Student: How does a small protein hold a patch that is greasy in the middle but charged around the rim? The target here is a chalcone isomerase domain-containing protein from Desulfuromonadales, and the binder is an 83-residue minibinder.

Target sequence: MNNRLSATLWLFAIGLVLQASSLQAAEIKGVTFAERHLVDQTELRITGMGVLTWALLFDVYVGAFYLPKGMSGERWAEDVPKRLELSYLRSISAEDFSRASDKLLRKQLPPGQYQALAERLQEFYRLFRDIRPGDRYSLTYTPAAGTELRLNEELLGAAPGADFAVAYFGLWLGPEPIDKGFRDRLLKGG

Starting binder sequence: DEEDEEGQRALYRIILYAPEAGLAIIKIFFPDEDAEKLMNRLKELKAEGDFDTFEKIVRPIFNFIKYQIESGNVGSKNAPFAL

Predicted complex (target, then binder):
């Protein structure tokens, strides 16, 4: 009699712990993102999540964006810590990633702004690796460390400067993003 | 510009009226599995009479093909959605 009541309480408590753990994560397309990241003593909170779909047919990746607690997504360009995670659903080569990035930056940025970033961009492109479905890139910016690139939590390197961060995060979040719907979900979904 | 619109309309008509030729063109620039999925979806939309969505799918296909040609990558089956 007492053992049955104790087991019931333990199962209920385990269920509550599992439920509480799941409340610390957000999910989209079966991909989980943490609700927060502690970056250099600053708590970042998710501002939104989205799926990038190409030609209304191919889901390419899911992504999540993070800013300091209480900050709205539209303030993404300020010199504050920020993080973008992209969980890929398809294979992408390092060359394709760097080529696509550079083409868009050359198109979007005034020539003088591109020139100021060019050396850092070329070094940043050398950090990319080929990825497979399930791999996760993250970009984490802090004023002290610059924009750090990680693949599955492995730090690959960084590029310094708030100007680099505004340009590079701007590929997804800026006025001419790769996809306006994806940008809007990242900036306004939290 | 006008050359882009003419190219897009030509690709649109090829896919719509000569789907085997359309598929062959798409396979030059896309992995075979992706090209088949694109063509199958376009055939479905044609059968449904949803030509607005049909055109919305043809446009990014044309833009990618144009980008590959201008970049000297004819015959390369790169992913159009790396970023």
């Amino acid at each position: 009699m007492n053992n049955r009541l104790s087991a019931t309480l333990w199962l209920f408590a385990i269920g509550l712990v599992l439920q509480a753990s799941s409340l610390q994560a957000a999910e989209i397309k079966g991909v989980t993102f943490a609700e927060r990241h502690l970056v250099d003593q600053t708590e970042l909170r998710i501002t939104g999540m989205g799926v990038l779909t190409w030609a209304l047919l191919f889901d390419v990746y899911v992504g999540a964006f993070y800013l300091p607690k209480g900050m709205s997504g539209e303030r993404w360009a300020e010199d504050v810590p920020k993080r973008l995670e992209l969980s890929y659903l398809r294979s992408i080569s390092a060359e394709d990633f760097s080529r696509a990035s550079d083409k868009l930056l050359r198109k979007q940025l005034p020539p003088g702004q591109y020139q100021a970033l060019a050396e850092r961009l070329q070094e940043f492109y050398r950090l990319f690796r080929d990825i497979r479905p399930g791999d996760r890139y993250s970009l984490t910016y802090t004023p002290a460390a610059g924009t750090e690139l990680r693949l599955n939590e492995e730090l690959l390197g960084a590029a310094p400067g708030a100007d680099f961060a505004v340009a590079y995060f701007g590929l997804w979040l800026g006025p001419e993003p790769i996809d306006k719907g994806f940008r809007d979900r990242l900036l306004k979904g939290g | 510009d006008e050359e882009d619109e003419e190219g897009q309309r030509a690709l649109y008509r090829i896919i719509l009226y000569a789907p085997e030729a359309g598929l062959a063109i798409i396979k030059i620039f896309f992995p075979d599995e992706d090209a088949e999925k694109l063509m199958n979806r376009l055939k479905e939309l044609k059968a449904e009479g949803d030509f607005d969505t049909f055109e919305k799918i043809v446009r990014p296909i044309f833009n990618f093909i144009k980008y590959q040609i201008e970049s000297g990558n004819v015959g390369s089956k790169n992913a159009p959605f790396a970023l």

What does the site ask for?

Tutor: Two kinds of chemistry at once. The target's W54, L57, F58 and V60 offer aromatic and aliphatic surface, while its R90, R99 and K103 bring positive charge and its D96 a negative one. In the starting model, binder F30, L38, P60, P80 and F81 all pack against target W54, and binder D34 forms a salt bridge with target R90. The complexes are predicted structures, and each verdict on binding comes from scoring their interfaces computationally, not from an experiment.

Student: Take the F30N/F81M mutant. F30 is in a loop against target W54; F81, in helix 5, touches target W54, V60 and R90. What happens when both aromatics go?

Tutor: F30N/F81M is a far poorer predicted binder, so the starting design remains the running best. The model no longer places either new side chain reliably, so the old contacts can't be counted on. Polar asparagine is probably a poor replacement for phenylalanine beside a tryptophan, and methionine lacks the aromatic ring. The pair was changed together, so the blame can't be divided.

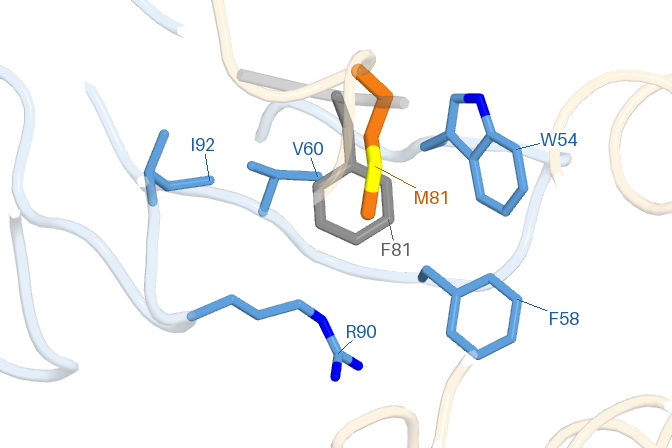
Close-up of F81M, with the old side chain in gray, the new one in orange and target W54, F58, V60, R90 and I92 in blue. In every panel, a dashed line is a polar contact in that particular model; the text goes by what most predictions agree on, which may be fewer bonds.

Student: Now P60L/N78F. P60 sits in helix 4 on target W54 and A55, and N78 sits in helix 5 by target D96. Both substitutions add hydrophobic bulk.

Tutor: That mutant, too, is a far poorer predicted binder, and the starting design stays. Neither L60 nor F78 has a dependable position in the model. One likely reason is size: both new side chains are larger than the ones they replace. Which of them does more harm is unknown.

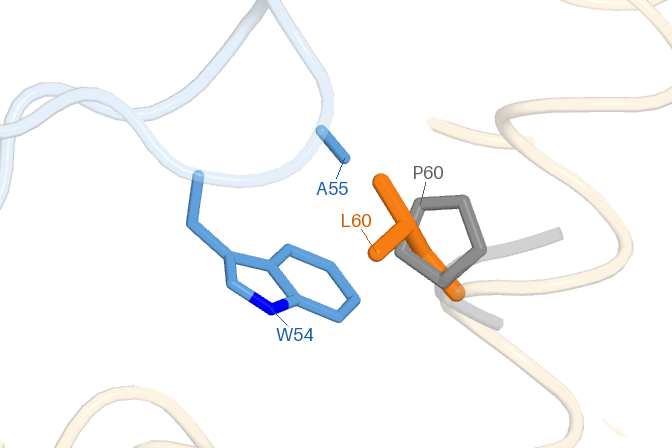
Close-up of P60L beside target W54 and A55.

Student: What about Y67F/P80A? Y67 is in helix 4 against target K103, and P80 is in helix 5 against target W54.

Tutor: Y67F/P80A is a better predicted binder and becomes the running best. Both positions keep their contacts: F67 still lies against target K103, and the smaller A80 still meets target W54. Nearby, binder N73 now hydrogen-bonds to target R99 and binder S76 to target D96, while A79 replaces N78 in packing against D96. The new polar contacts may explain the gain, though they arise away from the two substitutions.

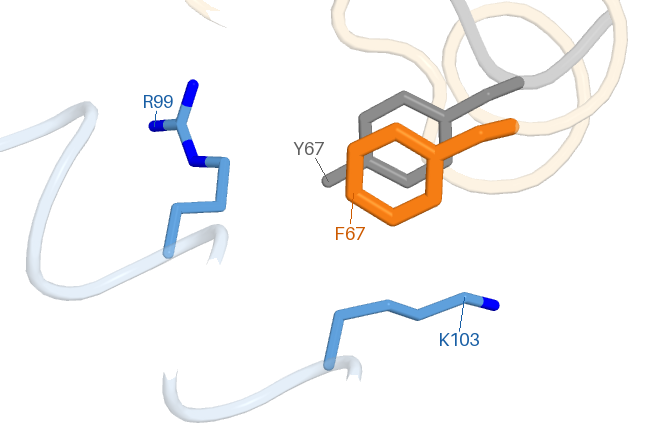
Close-up of Y67F beside target R99 and K103.

Student: Next, K56Y/P60S/S76D on that design. K56, in helix 4, only grazes target L56; P60 is on target W54 and A55; S76, in a loop, hydrogen-bonds to target D96.

Tutor: K56Y/P60S/S76D is a poorer predicted binder, so it is dropped. Y56 does pack on target L56, and S60 keeps both of P60's contacts. The likely trouble is D76, which puts a negative charge near target D96 in place of a hydrogen bond. Binder A80 also loses its contact with target W54, and R41 its contact with target L57.

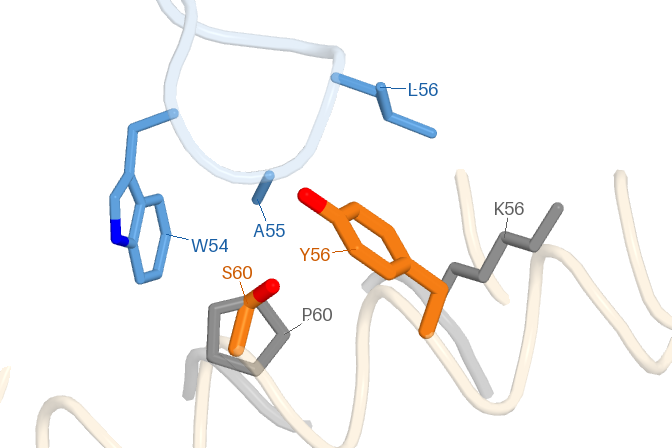
Close-up of P60S and K56Y beside target W54, A55 and L56.

Student: Suppose P60S comes with S71D instead. S71 is further along helix 4, with no steady contact to the target.

Tutor: The P60S/S71D mutant is a poorer predicted binder, and the running best is unchanged. S60 again holds target W54 and A55, and D71 comes only within grazing distance of target R99 and K103. Binder E70 even gains a salt bridge with K103, while I57 loses target L56. An acid near two positive residues sounds favorable, so the contacts don't really account for the loss.

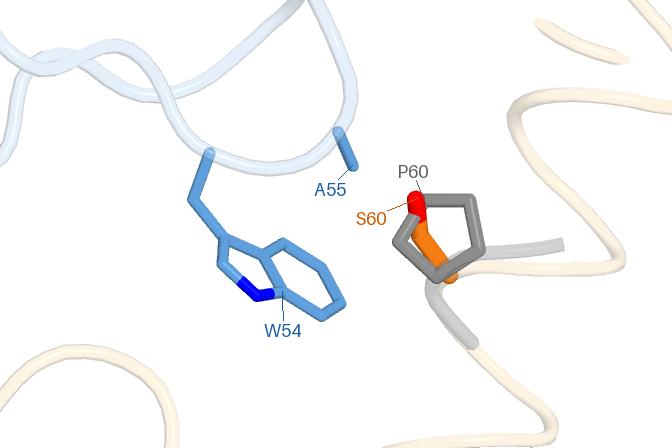
Close-up of P60S, paired with S71D, beside target W54 and A55.

Student: And P60S/S76D, without the tyrosine at 56?

Tutor: P60S/S76D is a far poorer predicted binder and is not kept. S60 still packs on target W54 and A55, but D76 again sits near target D96, where like charges probably repel. There is a useful comparison here. Adding K56Y to this same pair gave a smaller loss against the same running best, so Y56 appears to help in that setting, perhaps through its contact with target L56.

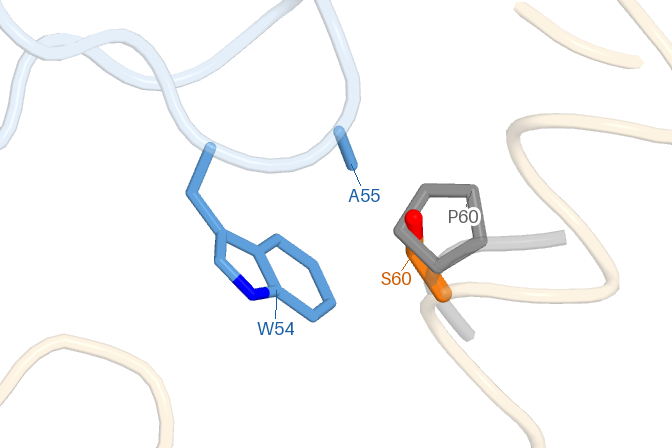
Close-up of P60S, paired with S76D, beside target W54 and A55.

Student: Then P31L/G75N, two loop substitutions at positions with no steady contact to the target?

Tutor: P31L/G75N is a better predicted binder and becomes the running best, now carrying Y67F/P80A plus these two. L31 only brushes target R90, and N75 still has no steady contact. The visible gain is elsewhere: binder N78 hydrogen-bonds to the backbone of target S91. Whether either substitution causes that is unclear, so the benefit belongs to the pair.

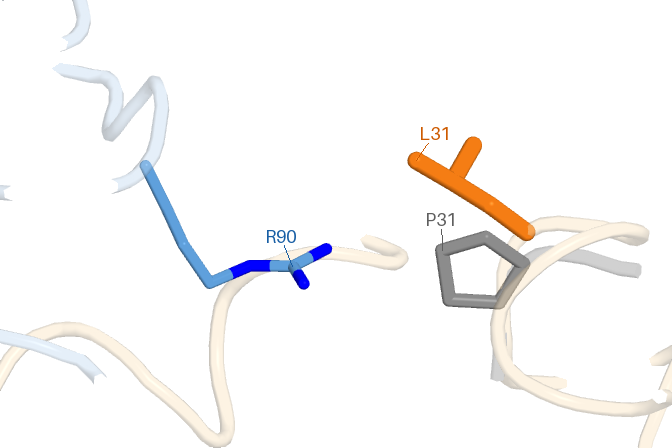
Close-up of P31L beside target R90.

Student: On this new background, what does G7A/S76D do? G7 is in helix 1, away from the target, and S76 still hydrogen-bonds to target D96.

Tutor: G7A/S76D makes a poorer predicted binder, and the running best stands. A7 has no steady target contact either. D76 gains a salt bridge with target R99, but it also lies close to the like-charged D96, and binder A79 loses its packing there. The repulsion may outweigh the new attraction, though G7A can't be ruled out as a contributor.

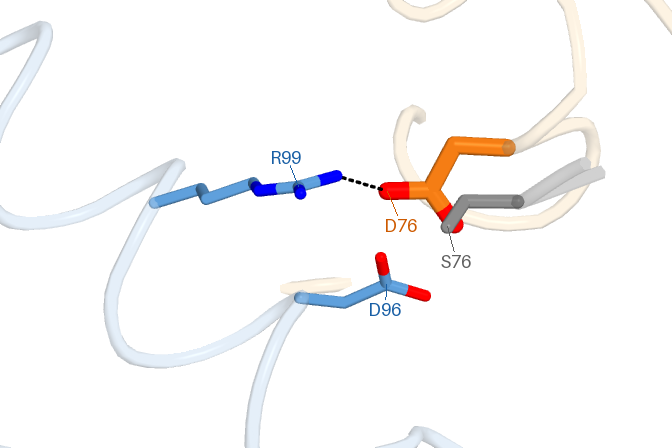
Close-up of S76D beside target D96 and R99.

Student: Let me return to helix 4 with K56Y/P60S/F64A. F64 is a large aromatic that only grazes target W54. Is trimming it to alanine wasteful?

Tutor: Not in this combination: K56Y/P60S/F64A is a better predicted binder and the new running best. Y56 packs on target A55 and L56, S60 keeps target W54 and A55, and the small A64 now packs on W54. A smaller side chain may let the helix sit better against the tryptophan. Binder F67 also reaches target A100, and the backbone of S71 hydrogen-bonds to target R99. Some contacts are lost, including N73 with R99, and the three substitutions share the credit.

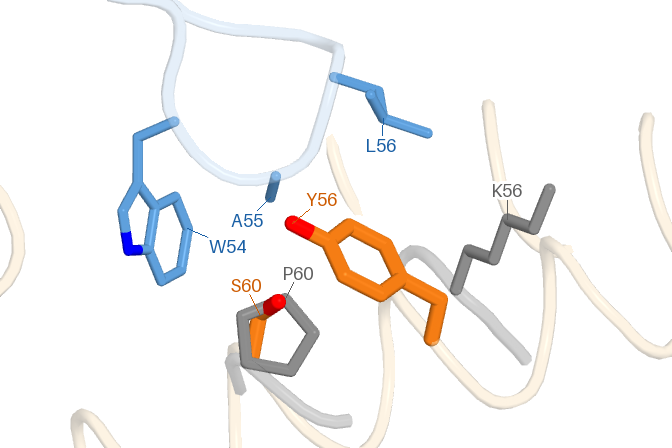
Close-up of P60S and K56Y, now joined by F64A, beside target W54, A55 and L56.

Student: With that in place, consider I61Y/E70V. Both are in helix 4: I61 grazes target W54, and E70 has a salt bridge with target K103.

Tutor: I61Y/E70V is a poorer predicted binder, so both substitutions are left out. V70 has no charge to pair with target K103, and the salt bridge disappears, which is a plausible reason for the loss. Y61 does no more than graze W54, as I61 did. Binder L38 and A64 also lose their packing on W54, despite new contacts from K37 and R41 to target L57.

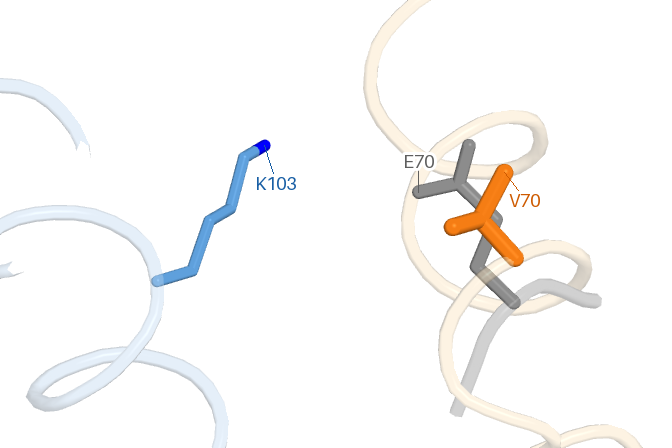
Close-up of E70V beside target K103.

Student: How about S60A/S71T/L83Y? S60 is on target W54 and A55, the backbone of S71 hydrogen-bonds to target R99, and L83 lies at the chain's end against target A100, S101, W172 and I178.

Tutor: S60A/S71T/L83Y is a poorer predicted binder, even though Y83 gains many contacts. It adds packing on target F97, L104 and L171, and hydrogen bonds to target S101 and Y168. A60 keeps its two neighbors, while T71 gains packing on target K103 but loses the backbone hydrogen bond to R99. That lost bond may matter, but the contacts don't settle it. More contacts need not mean a better prediction. The running best stays.

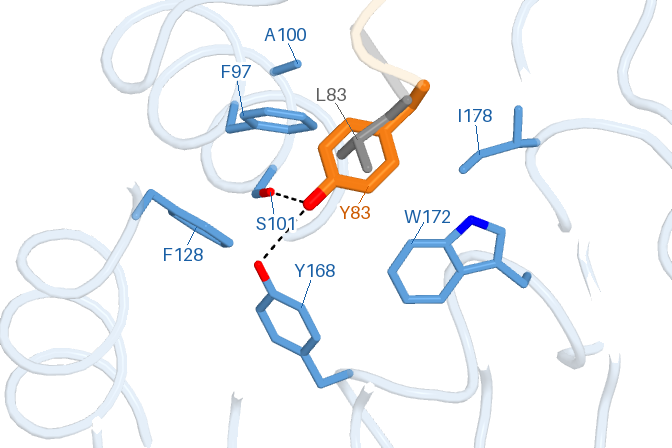
Close-up of L83Y beside target F97, A100, S101, F128, Y168, W172 and I178.

Student: And D34V/S71T/A82V? D34, in helix 3, packs on target F58 and pairs with target R90; A82, in helix 5, packs on target D96.

Tutor: D34V/S71T/A82V is a far poorer predicted binder and is set aside. V34 still packs on target F58, but it has no charge for R90, so the salt bridge is gone; that is the clearest likely cost. T71 again lacks the backbone hydrogen bond to target R99. V82 actually adds target A100 to its contact with D96, so its own effect is uncertain.

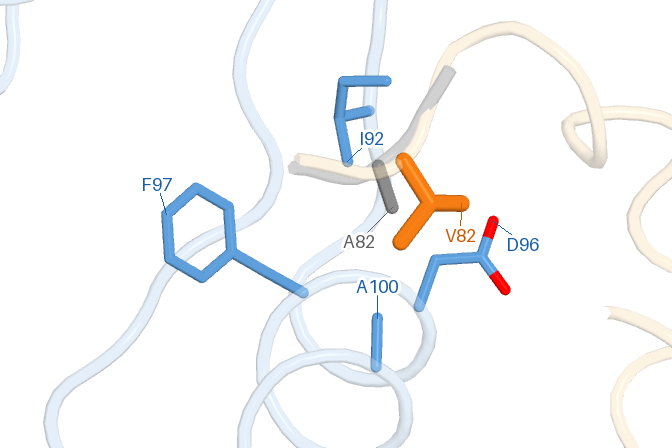
Close-up of A82V beside target I92, D96, F97 and A100.

Student: What of E3D/A18N, in helix 1 and a loop, both away from the interface?

Tutor: E3D/A18N is about equal to the running best as a predicted binder, so it isn't carried forward. Neither position touches the target steadily before or after, and E3D keeps the negative charge. Little change is what one would expect there.

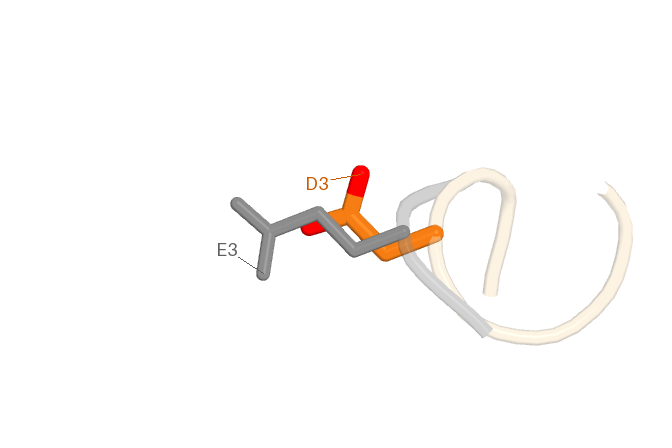
Close-up of E3D, with no target residue near enough to draw.

Student: Now L16Y/N63D/S76D. L16 in helix 1 and N63 in helix 4 have no steady target contact, but this brings the acid back to position 76.

Tutor: This time the mutant, L16Y/N63D/S76D, is a better predicted binder and becomes the running best. D76 still lies near target D96, but it now hydrogen-bonds to target S93, which may offset the repulsion. The hydrogen bond to target R99 passes from the backbone of S71 to that of F67. Y16 and D63 make no steady target contact, so their share of the gain is unknown.

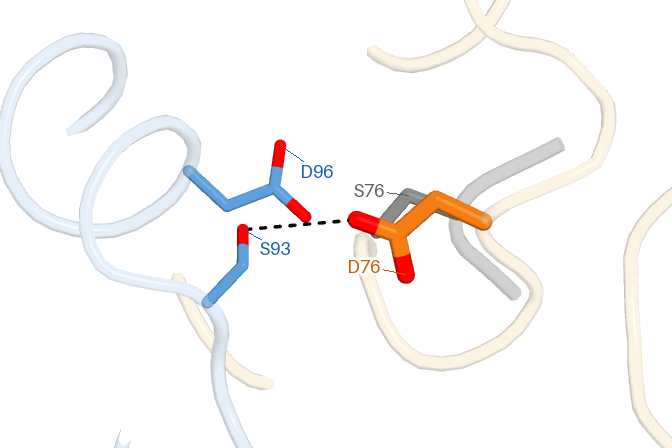
Close-up of S76D beside target S93 and D96.

Student: On that background, what about K37R/N78D/A82P? K37 is in helix 3 on target F58, N78 grazes target R90 and S91, and A82 packs on target D96.

Tutor: K37R/N78D/A82P is a far poorer predicted binder and is not kept. R37 gains target L57, including a hydrogen bond to its backbone, but sits near the like-charged R90. P82 shifts its packing from D96 to target W54. Meanwhile D76 loses S93, F67's backbone loses R99, and A80 loses W54. Those losses fit the poorer prediction, but no single substitution can be blamed.

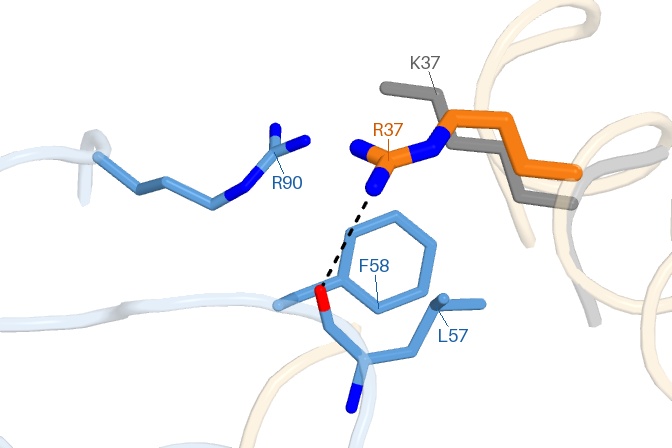
Close-up of K37R beside target L57, F58 and R90.

Student: So which design is best overall?

Tutor: The L16Y/N63D/S76D mutant, which also carries Y67F/P80A, P31L/G75N and K56Y/P60S/F64A. It is a far better predicted binder than the starting design.

Final binder sequence: DEEDEEGQRALYRIIYYAPEAGLAIIKIFFLDEDAEKLMNRLKELKAEGDFDTFEYIVRSIFDAIKFQIESGNVNDKNAAFAL

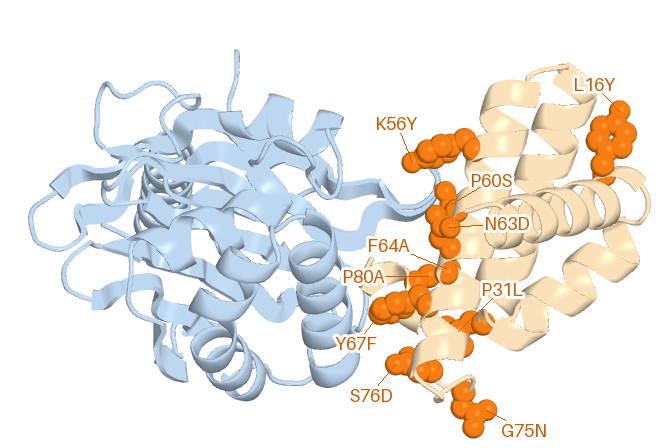
The whole final complex, with the target in pale blue, the binder in pale orange and the side chains that differ from the start as orange spheres.

Student: What does this target want from a binder, then?

Tutor: The predictions favor hydrophobic side chains over the greasy center: F30, L38 and F81 on target W54, with L38 and F81 also reaching F58. Losing both phenylalanines together is costly. Along the same tryptophan, small residues serve well at 60, 64 and 80. Serine at 60 appears in both poorer and better mutants, so it depends on its partners, while the leucine tried there came with a large loss. Y56 suits the A55 and L56 edge.

Student: And the charged rim?

Tutor: Keep acids where they meet positive charge: D34 for target R90 and E70 for target K103. Both mutants that replace one with valine are poorer, though other substitutions came along. F67 works beside R99, A100 and K103. Near target D96, be careful with negative charge: D76 is in three poorer mutants and one better one, where it also reaches S93. Small A82 is the safer choice, since valine and proline there appear only in far poorer mixed mutants. Above all, judge a substitution by the contacts it keeps as well as those it adds, and treat all of this as prediction until binding is measured.